The target is a DUF7079 domain-containing protein from an unclassified Pseudomonas.

Here is its sequence: MIDRERLWLDIAELWLDTEQDEAALRHLAAVLRASGLSREELNAIYLFEVAPLVWPNCWSVAGVWSGFEPSWLIAQCRRNQQRGGWHRLKCRLLRWPMTYANREDWQRVMHML

And here is the starting antibody Fv, numbered sequentially along each chain: VH: EVQLVQSGAEVKKPGASVKVSCKASGYTFTSNFMYWVRQAPGQGLEWIGEIRLPILVTNFNEKFKSRATLTVDTSTSTAYLELSSLRSEDTAVYYCARQYPMRYWGQGTLVTVSS VL: DIQMTQSPSSLSASVGDRVTITCKASQNIYYYAAWFQQKPGKAPKGLIRSAEALRSGVPSRFSGSGSGTDFTLTISSLQPEDFATYYCQQNARSPWTFGQGTKVEIK

Structure prediction before any mutation:
Amino acid sequence: MIDRERLWLDIAELWLDTEQDEAALRHLAAVLRASGLSREELNAIYLFEVAPLVWPNCWSVAGVWSGFEPSWLIAQCRRNQQRGGWHRLKCRLLRWPMTYANREDWQRVMHML
Amino acid sequence: EVQLVQSGAEVKKPGASVKVSCKASGYTFTSNFMYWVRQAPGQGLEWIGEIRLPILVTNFNEKFKSRATLTVDTSTSTAYLELSSLRSEDTAVYYCARQYPMRYWGQGTLVTVSS
Amino acid sequence: DIQMTQSPSSLSASVGDRVTITCKASQNIYYYAAWFQQKPGKAPKGLIRSAEALRSGVPSRFSGSGSGTDFTLTISSLQPEDFATYYCQQNARSPWTFGQGTKVEIK
Repeated sequence: MIDRERLWLDIAELWLDTEQDEAALRHLAAVLRASGLSREELNAIYLFEVAPLVWPNCWSVAGVWSGFEPSWLIAQCRRNQQRGGWHRLKCRLLRWPMTYANREDWQRVMHML
Repeated sequence: EVQLVQSGAEVKKPGASVKVSCKASGYTFTSNFMYWVRQAPGQGLEWIGEIRLPILVTNFNEKFKSRATLTVDTSTSTAYLELSSLRSEDTAVYYCARQYPMRYWGQGTLVTVSS
Repeated sequence: DIQMTQSPSSLSASVGDRVTITCKASQNIYYYAAWFQQKPGKAPKGLIRSAEALRSGVPSRFSGSGSGTDFTLTISSLQPEDFATYYCQQNARSPWTFGQGTKVEIK
């Protein structure tokens, strides 16, 4: 069983550099499959927990990192996991700008499950 | 095909500056970060820093921060590393690299610093 | 800075041998380890990212494992073209740092 912290770290890598090779996507799919979570839960982690934290890394107006500091990423994703409906509404409204850079890659990964 | 083609070898005196170019092709230049690494003769690899496109934010190894400048020219798809106040210890092959965390590398540029 | 310590510094092996190279980080880097191959006179190339994710075009005889501070690169059946120096690298914290390298020589 892959724990949620591993999922946060691996999903966040989609925002570090917008070009992913096919082997990286297959590896991500294997990690997600090993979690035992439904596609609905995995999509929720992607959209509500990881994307709202890291999406500025792909846009010109935000601060960027060569890599996300892992303990910080884990702590912030845990906070996002605990946020309520207002946060989720915000994420739905901002879905496109938050996920634009890797939504195609994410969809490919979801089809590999 | 992704290619990173770097400028030719350079010989410099201590105290001078060097500017190494890295011309990219075969991908959307503004969709990737450009990384810079060096390798002294017979030695291992040392990360210098990165420039993130398209926002042009840089992040440096603190060792080089005061002397290194990373720039890009998007019209020519070329990244540049400039290193100032050169010392003999800066003699190395300088590489550009792309795709997190440095999948593709340029051919390298030998910079020799000698009096 | 996070130190990456490789072991061994060099090794000799025959074609077909299983080769194992280890890398130890001075502090927890989670899964943020990568492996690179460098042949003499050539630029490095990336083999593995995220401790275990093989890059496209890399032969399946290469594998990576580990998490936290201890990481391993394995070549299951060494081939003549695998003669090279191998580097581990951490990308959890700036500055990104490399191991000192492991030279693999074929007997």

Every structure and binding effect that follows is a computational prediction, with no experimental measurement behind it.

Our first variant takes heavy Asn32 to Ser and light Arg93 to Gly, and its predicted binding is about unchanged. Heavy Asn32 hydrogen-bonds to target Asp17, which serine only grazes, and glycine gives up light Arg93's salt bridge to target Glu69. New packing on target Val61 and Ser66 may compensate. The starting design remains the parent, our best design so far.

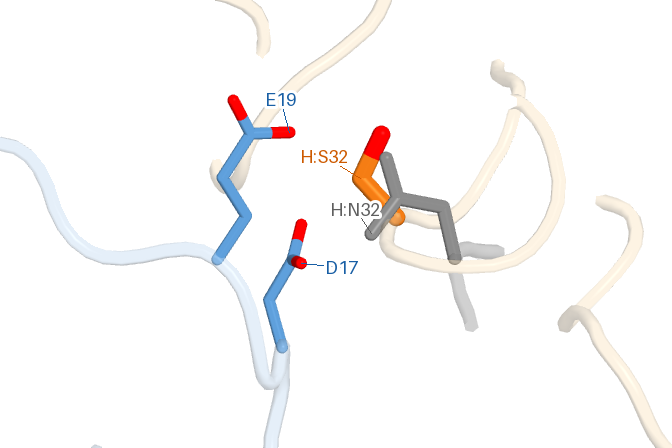
Heavy Asn32 to Ser beside target Asp17 and Glu19, with the old side chain gray, the new one orange and target residues blue. These views use one predicted model apiece and draw its polar contacts as dashes; only those that persist from model to model count as bonds in the text.

Next, heavy Tyr100 to Arg, in CDR-H3, is predicted to stabilize the complex. Tyrosine lies against target Glu13, Leu16 and Asp17. Arginine keeps the latter two contacts, forms a salt bridge with Glu13 and hydrogen-bonds to the backbone of target Ser66. Positive charge plausibly suits this acidic patch, though the pose also shifts and other contacts change. This becomes the parent.

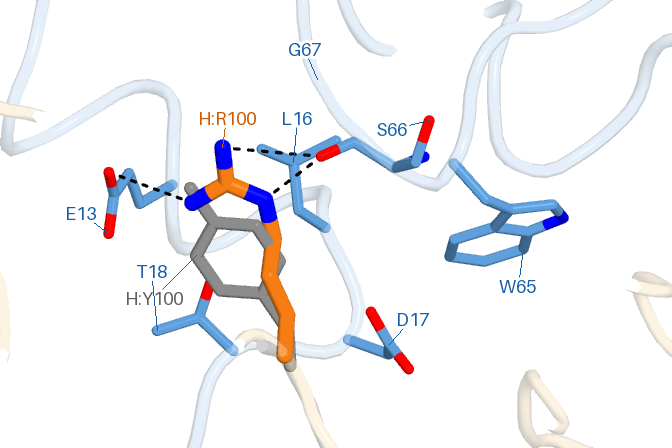
Heavy Tyr100 to Arg among target Glu13, Leu16, Asp17 and Ser66.

With light Tyr30 to Lys, in CDR-L1, we expect a far weaker binder. The ring rests on target Leu9, Pro70 and Ile74, a hydrophobic patch that a flexible, charged lysine probably covers poorly. The variant cannot be placed reliably on the target, so its contacts are unknown, and we keep the tyrosine.

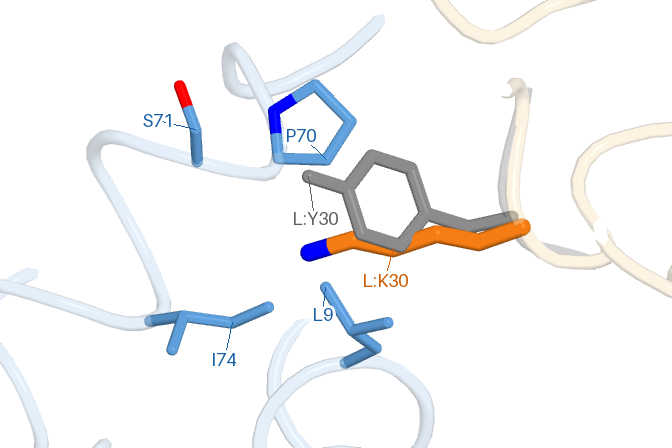
Light Tyr30 to Lys, overlaid on the parent's pose, near target Leu9, Pro70, Ser71 and Ile74.

Heavy Arg103 to Met, in CDR-H3, is predicted to destabilize the complex. Arginine pairs with both Glu19 and Asp21 of the target, whereas neutral methionine finds no lasting partner. The pose moves and nearby contacts with target Asp17 go too. The charge seems to matter, and the arginine stays.

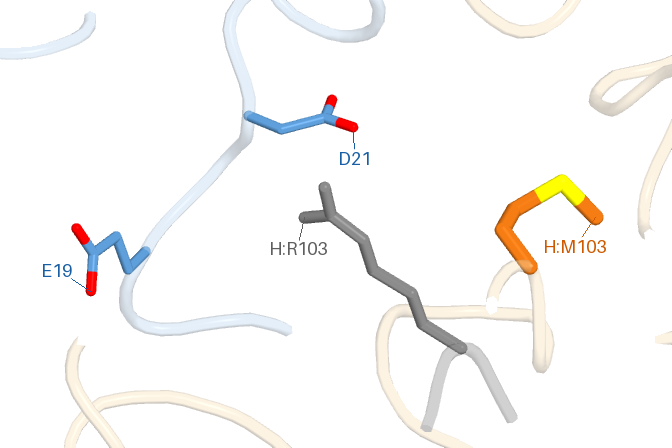
Heavy Arg103 to Met beside target Glu19 and Asp21.

Now we take heavy Arg100 to Tyr and light Tyr32 to Arg, and the variant is expected to be a stronger binder. The restored heavy tyrosine packs against target Glu13 and Leu16. Light position 32, which lay against target Leu9 and Pro70, keeps Pro70, takes over the Glu13 salt bridge and hydrogen-bonds to the target backbone at Gly67 and Phe68.

This new parent differs from the start only by light Arg32, so that edit accounts for the predicted gain over the start. CDR-L1 appears to be the better place from which to offer an arginine.

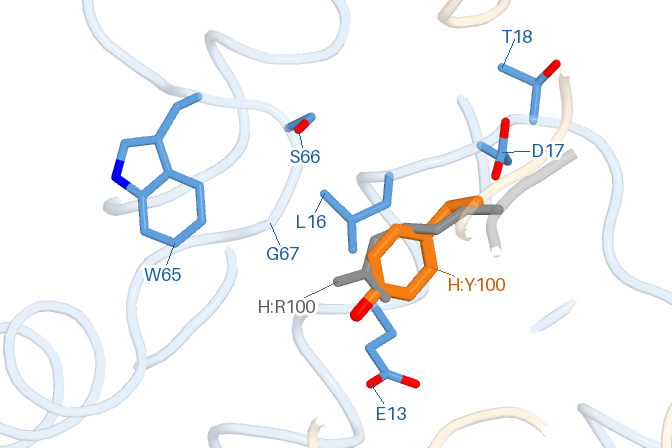
Heavy Arg100 to Tyr among target Glu13, Leu16, Asp17 and Ser66.

Heavy Phe33 to Tyr together with heavy Arg52 to Leu leaves predicted stability about where it was. Either ring in CDR-H1 sits against target Ser66. In CDR-H2, leucine exchanges arginine's hydrogen bonds to target Asn57 for packing on target Val64. That may be an even trade, but we cannot separate the two edits. Neither is kept.

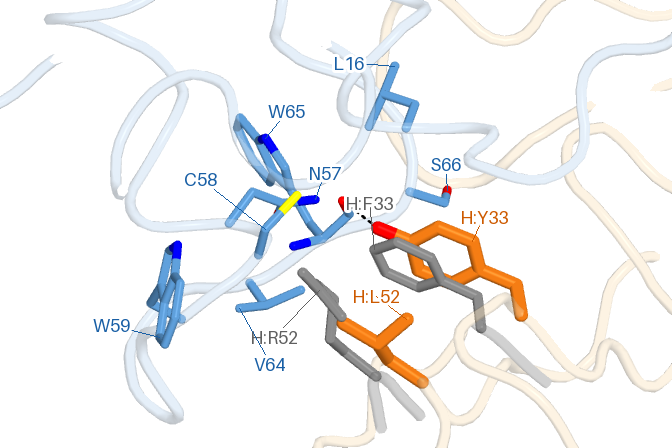
Heavy Phe33 to Tyr and heavy Arg52 to Leu near target Asn57, Val64 and Ser66.

Heavy Asn32 to Thr, in CDR-H1, is expected to bind much like the parent. By now this asparagine only skims target Asp17, Thr18 and Glu19. Threonine makes a hydrogen bond to Asp17, perhaps worth little more than the bond to water it replaces. The parent stands.

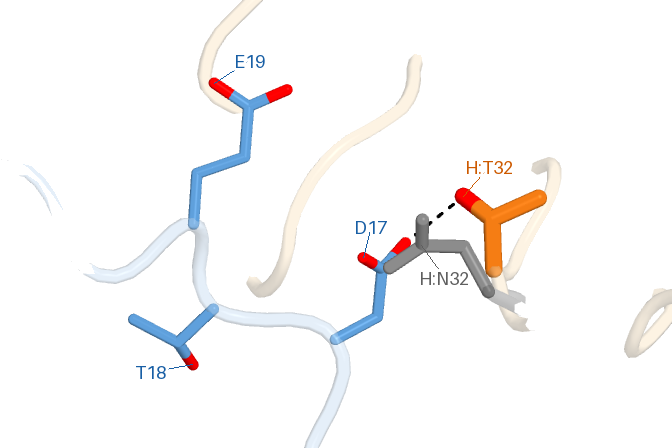
Heavy Asn32 to Thr beside target Asp17, Thr18 and Glu19.

Pairing heavy Phe33 to Leu with heavy Arg98 to Ile has little predicted effect on the complex. Leucine preserves the packing on target Ser66, and its backbone bonds to target Asp17. Isoleucine loses arginine's salt bridge to target Glu19, but heavy Ser31 picks up that glutamate, possibly offsetting the loss. We carry neither forward.

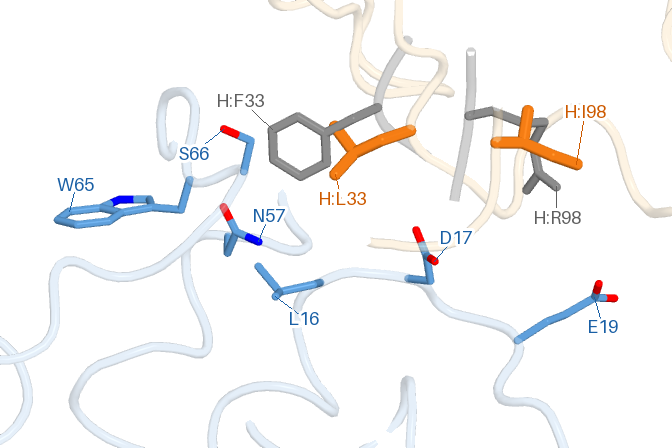
Heavy Phe33 to Leu and heavy Arg98 to Ile near target Asp17, Glu19 and Ser66.

For heavy Ser31 to Thr, the prediction is a binder of similar strength. This CDR-H1 serine touches and hydrogen-bonds to target Thr18, and threonine holds the same residue through its backbone. The extra methyl seems to add little, so serine stays.

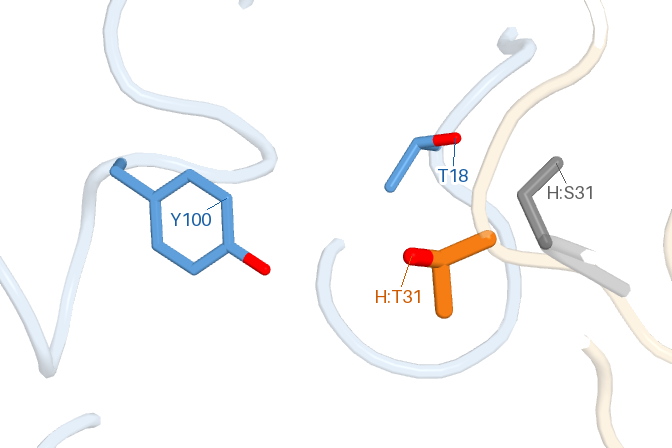
Heavy Ser31 to Thr with the target's Thr18 and Tyr100.

Heavy Asn32 to Gln is predicted to be roughly neutral. The longer amide, like the shorter one, only brushes target Asp17 and Glu19. The parent is unchanged, and this position looks tolerant of different polar side chains.

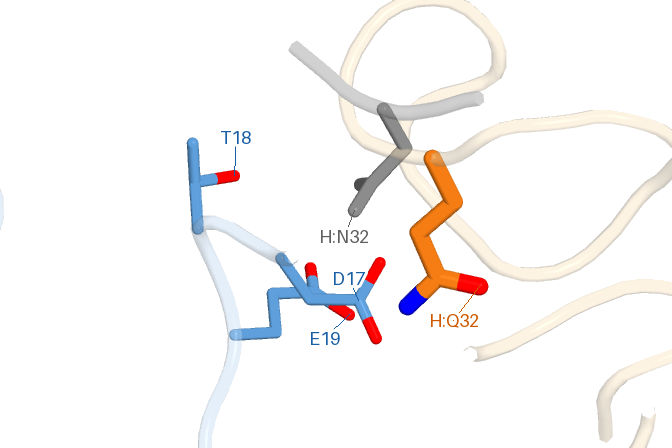
Heavy Asn32 to Gln beside target Asp17, Thr18 and Glu19.

Light Tyr31 to Asp, in CDR-L1, is expected to give a weaker binder. Tyrosine leans on target Arg6. Aspartate makes a salt bridge there, but also comes close to target Asp10, and the heavy chain loses contacts with target Asn57 and Ser66. Repulsion and lost packing may outweigh the new ion pair, so check a charged partner's neighbours. Tyrosine is retained.

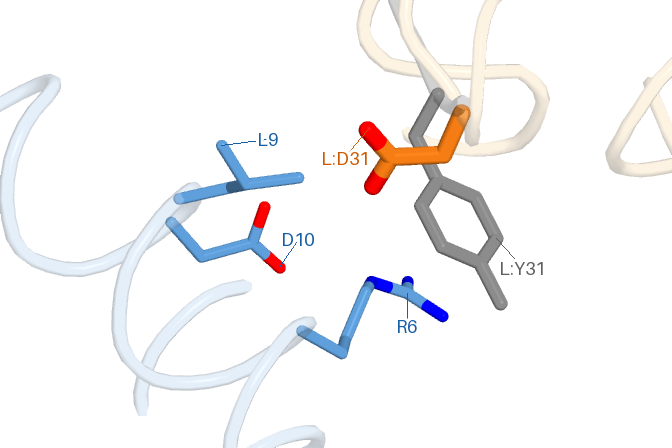
Light Tyr31 to Asp near target Arg6, Leu9 and Asp10.

In CDR-L2, light Arg55 to Tyr leaves expected binding about the same. Both side chains hardly reach target Asp21 and Ala23, so there is probably little to gain or lose locally, although contacts elsewhere reshuffle. We stay with the parent.

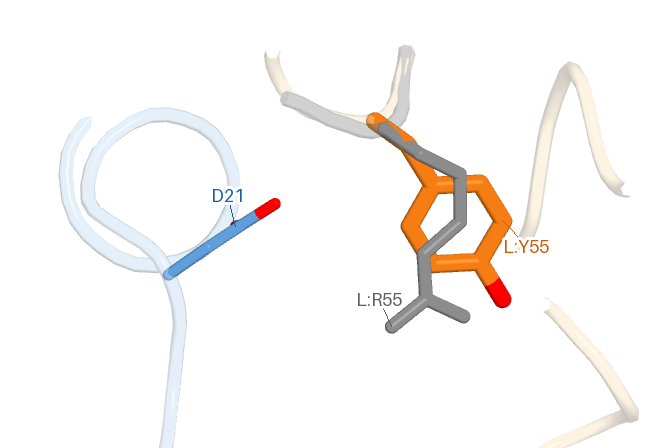
Light Arg55 to Tyr beside target Asp21.

Heavy Gln99 to Ser, in CDR-H3, is predicted to stabilize the complex. Glutamine hydrogen-bonds to the target backbone at Glu19, and serine does so at Asp17. Heavy Phe33 gains a backbone hydrogen bond to that aspartate and packs against target Val64 and Trp65, while heavy Arg98 loses its bridge to Glu19. The smaller side chain may let the heavy loops settle more snugly. This becomes the parent.

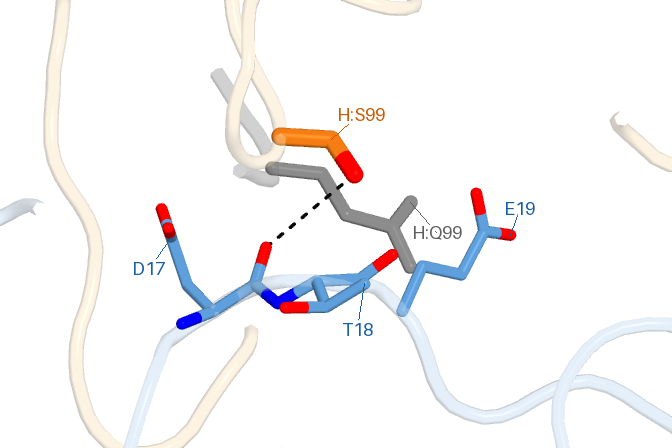
Heavy Gln99 to Ser beside target Asp17, Thr18 and Glu19.

Heavy Pro54 to Arg, in CDR-H2, makes no clear difference to predicted stability. Proline has no consistent contact, and arginine only just reaches target Asp17 and Asn57, forming no salt bridge. Several hydrogen bonds to Asp17 vanish while heavy Asn32 gains contacts, perhaps in balance. The edit is set aside.

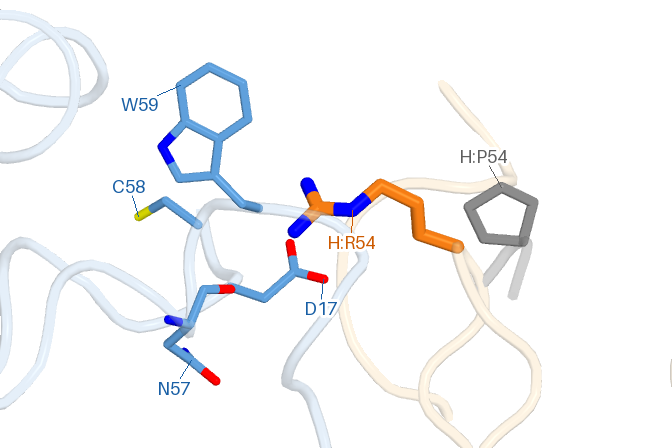
Heavy Pro54 to Arg near target Asp17, Asn57, Cys58 and Trp59.

Light Ala92 to Leu, in CDR-L3, is predicted to destabilize the complex severely. Both residues touch target Pro70, so the local contact does not explain the drop. Heavy Ser99 and Tyr100 lose hydrogen bonds to target Asp17, suggesting that the added bulk disturbs the fit farther away. Alanine stays.

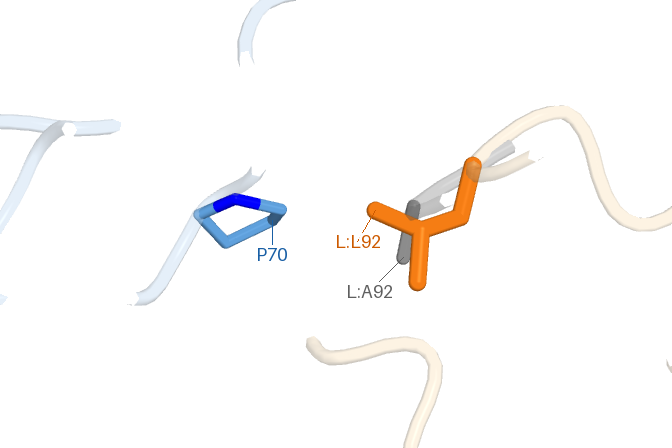
Light Ala92 to Leu beside target Pro70.

Our best design therefore carries light Tyr32 to Arg and heavy Gln99 to Ser. Its interface is modelled with confidence, and it is expected to be a far stronger binder than the start.

Here is its sequence: VH: EVQLVQSGAEVKKPGASVKVSCKASGYTFTSNFMYWVRQAPGQGLEWIGEIRLPILVTNFNEKFKSRATLTVDTSTSTAYLELSSLRSEDTAVYYCARSYPMRYWGQGTLVTVSS VL: DIQMTQSPSSLSASVGDRVTITCKASQNIYYRAAWFQQKPGKAPKGLIRSAEALRSGVPSRFSGSGSGTDFTLTISSLQPEDFATYYCQQNARSPWTFGQGTKVEIK

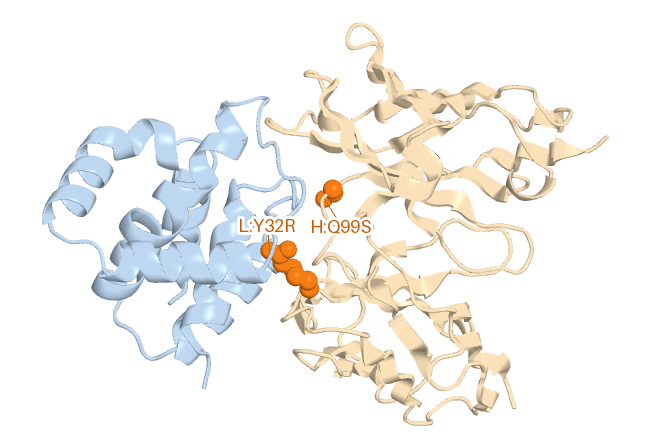
The whole final complex, with the target pale blue, the binder pale orange and side chains that differ from the start as orange spheres.

So what does this target want? On the light chain, the predictions favor aromatic rings at 30, over target Leu9, Pro70 and Ile74, and at 31, against target Arg6. They favor a small residue at 92 beside target Pro70, and arginine at 32. In the final model that arginine holds target Pro70 and the Phe68 backbone, while light Arg49 supplies the salt bridge to target Glu13.

On the heavy chain, they favor a small polar residue at 99, bonding to the backbone of target Asp17, and a positive charge at 103 for target Glu19 and Asp21. Heavy Tyr100 and Phe33 provide packing on the target loops around Asp17 and Ser66. The edits tried at heavy 31, 32 and 54 change little.

The predictions argue against putting charge on the hydrophobic patch, placing an acid near target Asp10, neutralizing heavy 103 or adding bulk at light 92.